The target was the putative Se/S carrier protein-like domain-containing protein from Halanaerobium.

Target sequence (residues written without a prefix): METYNLIFTFYSTHLALEFENVLKANQIDVNIIPVPRQISSSCGLSGKIKLQDLEQVKKLAAENKIEYEDIYQVKDQDFKKISN

Starting antibody Fv (H: for heavy, L: for light, each chain numbered sequentially): VH: QVQLVQSGAEVKKPGSSVKVSCKASGGTFNKYIISWVRQAPGQGLEYLGYIPVKHGITNYNEKFKGRVTITADKSTSTAYMELSSLRSEDTAVYYCARINVSPPEKGGGMDVWGQGTMVTVSS VL: DVVMTQSPLSLPVTLGQPASISCRSSQSLVRAKGNTYLNWFQQRPGQSPRRLIYKASNRDSGVPDRFSGSGSGTDFTLKISRVEAEDVGVYYCMQLLKIPDTFGQGTKLEIK

All structures and binding outcomes here were computed predictions, with no measurements behind them.

## Mutant 1: H:H55E

Against the running best, then the starting design, the H:H55E mutant was predicted to lose on affinity. Neither design could be placed reliably on the target, so no contacts explained the cost of this acidic side chain in CDR-H2. The histidine stayed.

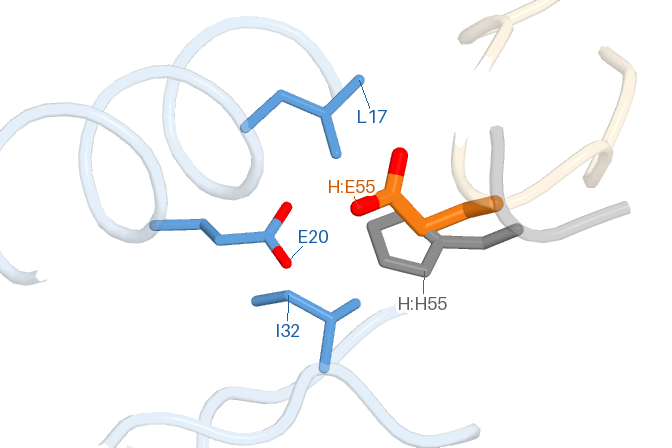
H:H55E is shown with the old side chain in gray, the new one in orange and target residues L17, E20 and I32 in blue. Here and below, any dashes link polar atoms that lie close in one sampled model; some don't hold up in repeat predictions, and the text doesn't count them.

## Mutant 2: L:D101Y

The substitution was L:D101Y, in CDR-L3, and the computed verdict was stabilizing for binding. A defined pose appeared, with the tyrosine resting against S12 and hydrogen-bonding to H14. The gain may have come from these contacts, from removing a negative charge, or from both. This mutant became the running best.

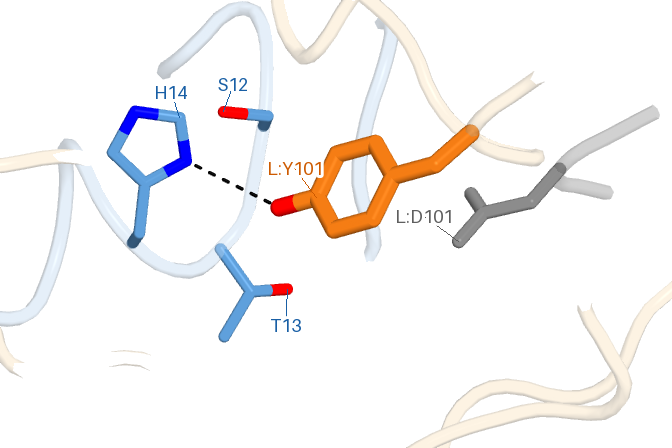
L:D101Y is shown with target residues S12, T13 and H14.

## Mutant 3: H:I57M and L:K33N

With H:I57M and L:K33N applied, contact with the target was expected to weaken. In CDR-H2, H:I57 had lain against the nonpolar P34 and L45. In CDR-L1, L:K33 had touched A61 and made a backbone hydrogen bond to N64. The mutant had no reliable pose and was dropped. Flexible methionine may have fitted the nonpolar patch less well than branched isoleucine, but neither substitution was tested alone.

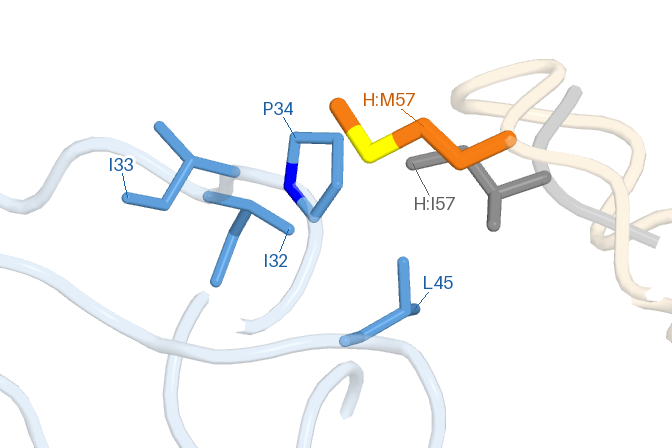
H:I57M is shown with target residues I32, I33, P34 and L45.

## Mutant 4: L:K33L

The L:K33L mutant roughly tied with the running best on predicted affinity. Leucine leaned on N64, replacing the A61 contact and the backbone hydrogen bond. Elsewhere H:I57 reached target I33, while H:I33 and L:L96 parted from H14. The lysine's charge therefore seemed dispensable, although the substitution was not kept.

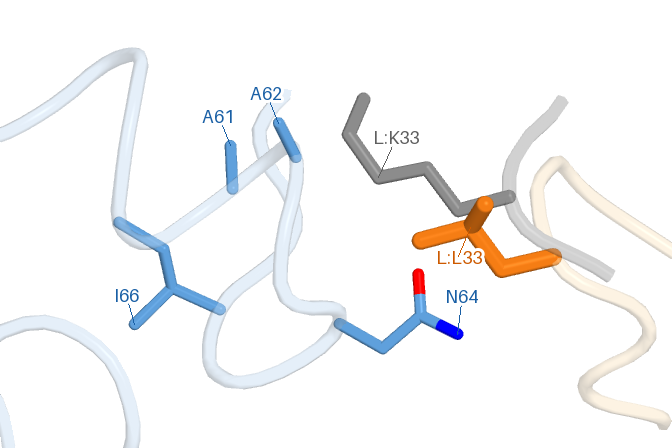
L:K33L is shown with target residues A61, A62, N64 and I66.

## Mutant 5: L:K98V and L:Y101Q

For the CDR-L3 pair L:K98V and L:Y101Q, the predicted verdict was about neutral for binding. L:K98 had only grazed Y11, whereas L:Y101 had engaged S12 and H14; neither replacement held a lasting contact. H:I57 gained target I33, but L:R31 left E67 and L:K33 lost its bond to N64. The tolerance of glutamine suggested that removing aspartate had mattered more in mutant 2 than adding the ring. The running best was unchanged.

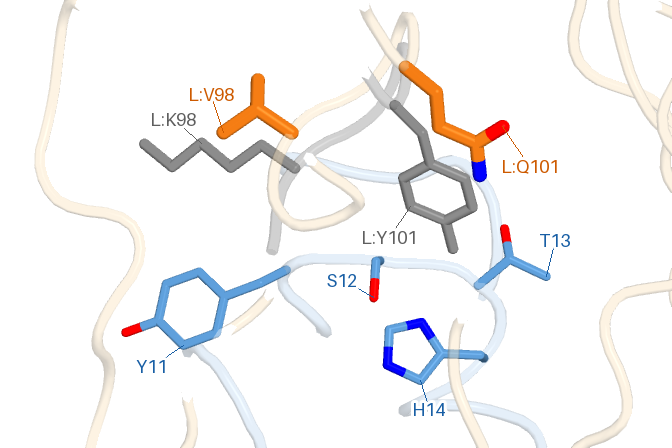
L:Y101Q and L:K98V are shown with target residues Y11, S12, T13 and H14.

## Mutant 6: L:I99L

When L:I99L was applied, binding was expected to stay about the same. Isoleucine at this CDR-L3 position had packed against C43, while leucine only brushed T13. Moving the side chain's branch point apparently cost little, and the running best kept its isoleucine.

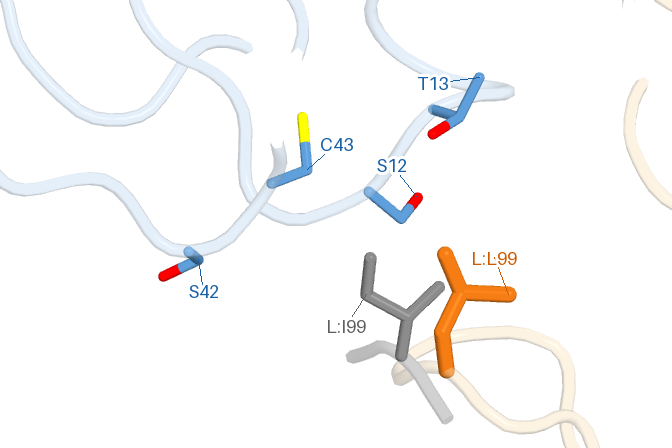
L:I99L is shown with target residues S12, T13, S42 and C43.

## Mutant 7: H:G108R and L:Y101H

Against the running best, the mutant carrying H:G108R and L:Y101H lost on predicted affinity. H:G108, in CDR-H3, had sat just within reach of H14 and E18, and L:Y101 had met S12 and H14. No dependable pose remained. Arginine might have paired with E18, but its bulk may instead have crowded the target helix. The histidine could also have been responsible, and both were discarded.

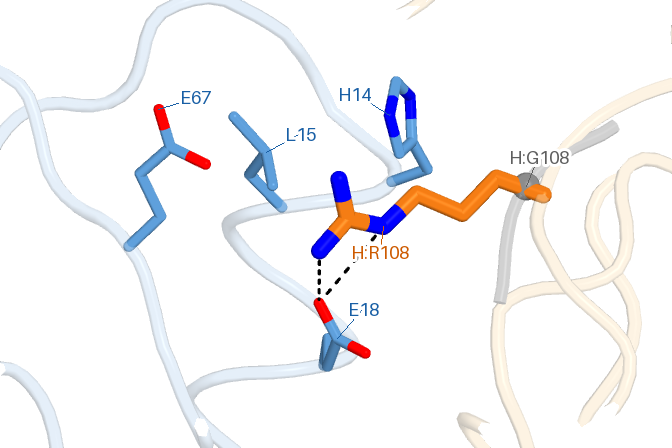
H:G108R is shown with target residues H14, L15, E18 and E67.

## Mutant 8: H:G108H and L:Y37S

The substitutions were H:G108H and L:Y37S, and the modelled verdict was destabilizing for binding. In CDR-L1, L:Y37 had packed against L15 and E67 and hydrogen-bonded to E67, a reach that serine could hardly match. Histidine added bulk where glycine had skirted H14 and E18. Either change might have explained the loss, but the pose became uncertain and their effects could not be separated. Neither was kept.

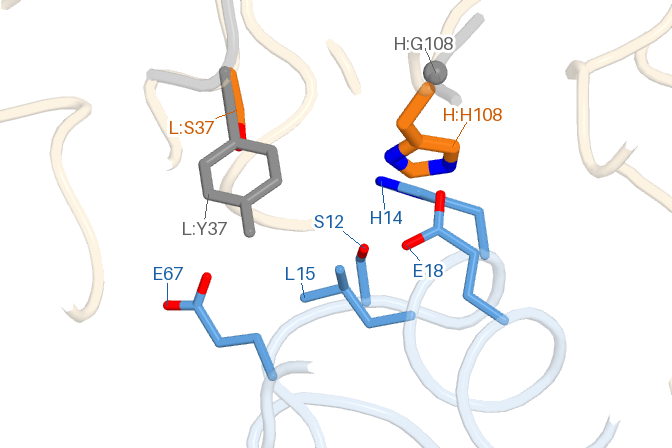
L:Y37S and H:G108H are laid onto the earlier design's pose, with target residues S12, H14, L15, E18 and E67.

## Mutant 9: H:P52N and H:V101Q

With H:P52N and H:V101Q applied, binding was predicted to weaken greatly. H:P52 in CDR-H2 had rested on T13, and H:V101 in CDR-H3 on H14 and L17, all in the same target helix. The mutant could not be placed with confidence and was set aside. Polar amides probably suited this surface less well than compact nonpolar side chains, though each substitution's share was unknown.

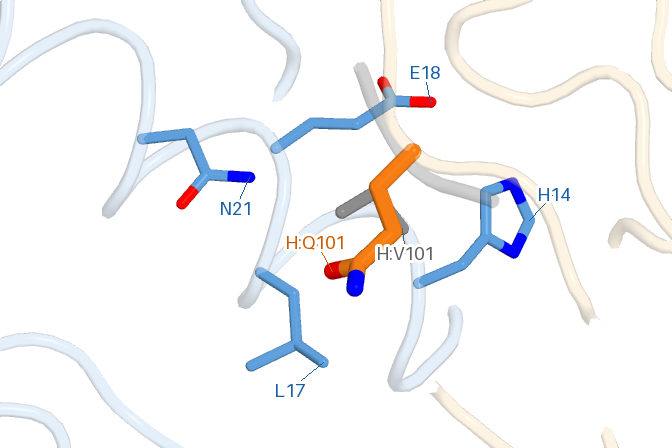
H:V101Q is laid onto the earlier design's pose, with target residues H14, L17, E18 and N21.

## Mutant 10: H:H55V

The H:H55V mutant lost to the running best on computed affinity. Histidine had hydrogen-bonded to E20 and lain against I32; with valine, no trustworthy pose emerged. Valine's side chain could not make that bond, and the glutamate of mutant 1 would probably have repelled E20. Both results fitted a need for a hydrogen-bond donor here, and H:H55 stayed.

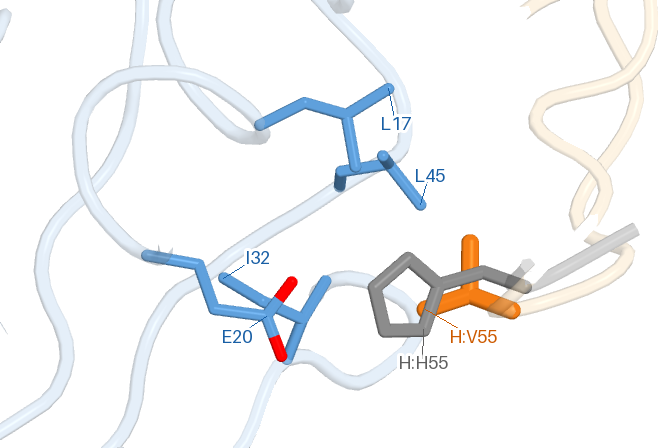
H:H55V is shown with target residues L17, E20, I32 and L45.

## Mutant 11: H:V53I and H:N100D

For H:V53I in CDR-H2 with H:N100D in CDR-H3, the computed verdict was roughly neutral for binding. Neither original residue had touched the target consistently, nor did the new isoleucine. The aspartate grazed H14, while L:L96 lost its packing there. These modest changes seemed tolerated because the side chains contributed little, and they were not carried forward.

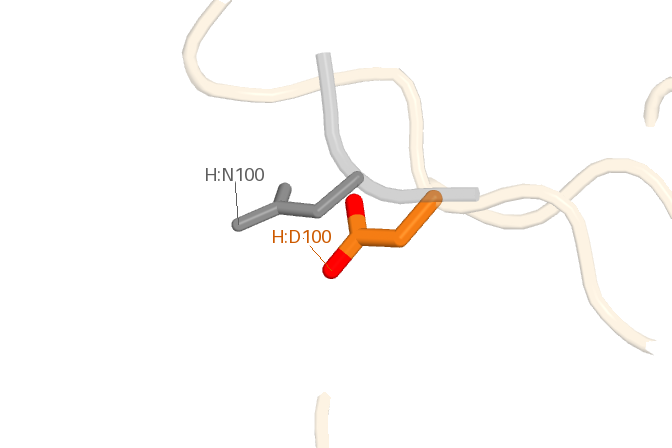
H:N100D is shown with no target residue close enough to draw.

## Mutant 12: L:R31W and L:Y101S

When L:R31W and L:Y101S were applied, contact with the target was expected to weaken. L:R31, in CDR-L1, had lain against Y11 and the acidic E67. Tryptophan exchanged its flexible, positive side chain for a rigid ring, while serine removed the ring that had met S12 and H14. The mutant lacked a reliable pose and was dropped. The earlier tolerance of L:Y101Q cast some suspicion on tryptophan without clearing serine.

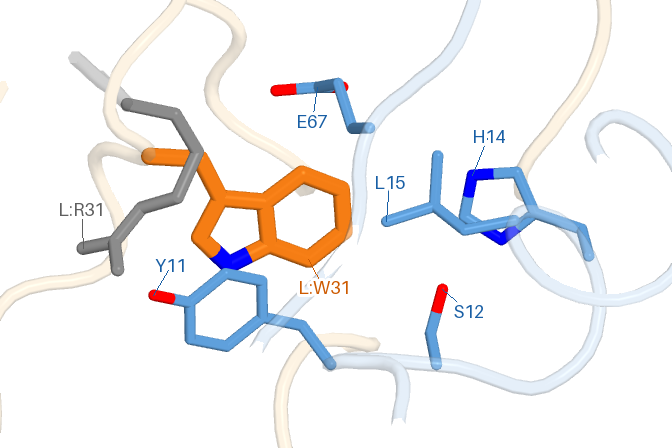
L:R31W is shown with target residues Y11, S12, H14, L15 and E67.

## Mutant 13: H:P104K and L:A32G

Against the running best, the mutant carrying H:P104K and L:A32G won on predicted affinity. In CDR-H3, the proline's contact with V22 disappeared and lysine found no regular partner. In CDR-L1, glycine lightly touched Y11 and E67, where alanine had made no lasting contact.

The pose also shifted. H:Y50 moved its hydrogen bond from T13 to the backbone of G44, H:P52 moved from T13 to L45, H:I57 gained I32, and H:I33 left H14. Both substitutions could have loosened their loops and let the binder settle differently, so neither earned sole credit. This mutant became the running best.

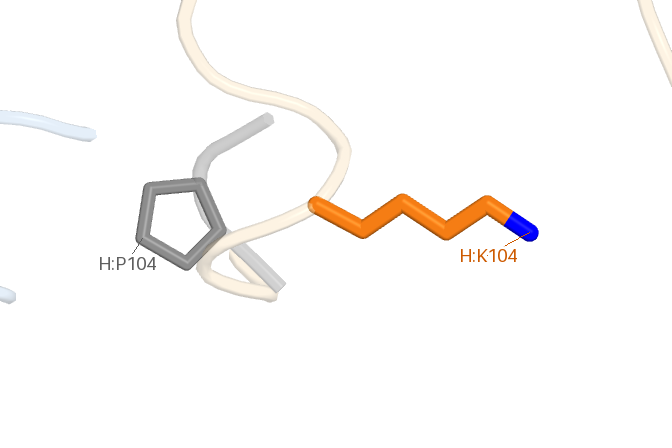
H:P104K is shown with the old binder laid onto the new pose and no target residue close enough to draw.

## Mutant 14: H:P52A

The substitution was H:P52A, and the predicted verdict was stabilizing for binding. Alanine sat against L45 as proline had, so the local contact did not explain the gain. Elsewhere, H:Y50 switched its hydrogen bond from the backbone of G44 to that of C43, and L:L97 gained packing with Y11. Removing the proline ring may have let CDR-H2 adjust while keeping a small nonpolar side chain. H:P52A joined the running best.

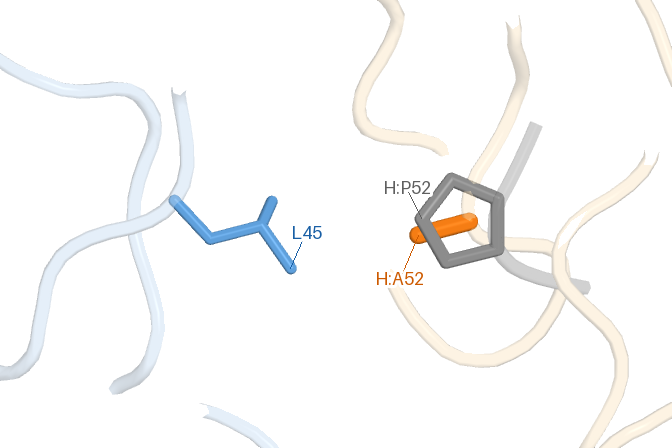
H:P52A is shown with target residue L45.

## Mutant 15: H:E105D and L:I99V

With H:E105D and L:I99V applied, binding was expected to remain about unchanged. The shorter acid in CDR-H3 gave up a glancing contact with H14. Valine preserved both the packing against C43 and the main-chain hydrogen bond with S42. L:K98 gained contact with S42, while H:K106 lost its salt bridge to E18, changes that may have offset each other. Neither substitution was kept.

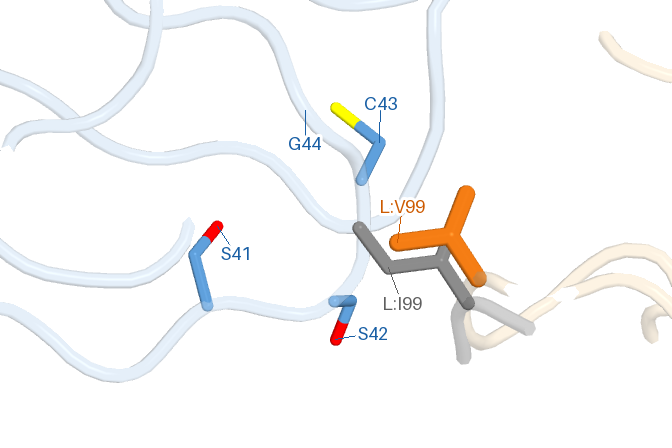
L:I99V is shown with target residues S41, S42, C43 and G44.

## The resulting design and the target's preferences

The overall best was mutant 14, carrying L:D101Y, H:P104K, L:A32G and H:P52A. It was predicted to bind far better than the start, with moderate confidence in its modelled interface.

Final sequence: VH: QVQLVQSGAEVKKPGSSVKVSCKASGGTFNKYIISWVRQAPGQGLEYLGYIAVKHGITNYNEKFKGRVTITADKSTSTAYMELSSLRSEDTAVYYCARINVSPKEKGGGMDVWGQGTMVTVSS VL: DVVMTQSPLSLPVTLGQPASISCRSSQSLVRGKGNTYLNWFQQRPGQSPRRLIYKASNRDSGVPDRFSGSGSGTDFTLKISRVEAEDVGVYYCMQLLKIPYTFGQGTKLEIK

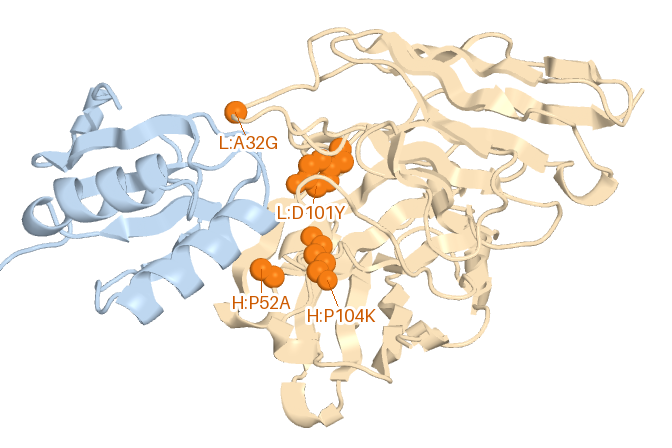
The final complex is shown with the target in pale blue, the binder in pale orange and the side chains that differ from the start as orange spheres.

The predictions favored compact nonpolar side chains on the target's helix and strands: H:V101 against H14 and L17, H:A52 against L45, and H:I57 across I32, I33, P34 and L45. Beside these, they favored a hydrogen-bond donor at H:H55, facing E20. Single substitutions supported the preferences at H:A52 and H:H55, while the other two rested on paired changes.

The model also placed positive side chains by the helix's acids, H:K54 with E20 and H:K106 with E18, although H:K54 lay close to the like-charged K24. H:I33 and H:Y50 covered T13, and H:N100 and H:G108 made backbone hydrogen bonds to H14. On the light chain, the long L:R31, aromatic L:Y37 and nonpolar L:L97 gathered around Y11. L:K33 bonded to N64 and E67 but had tolerated leucine, and L:I99, beside S42 and C43, accepted other branched nonpolar residues. Tyrosine was preferred to aspartate at L:Y101, though it was not among the final contacts. The paired H:K104 and L:G32 were favored too, possibly for loop freedom.

The predictions argued against glutamate or valine in place of H:H55, and against restoring L:D101. Less firmly, because the substitutions came in pairs, they disfavored polar amides at H:A52 and H:V101, bulk at H:G108, serine at L:Y37, tryptophan at L:R31, histidine or serine at L:Y101, and H:I57M combined with L:K33N.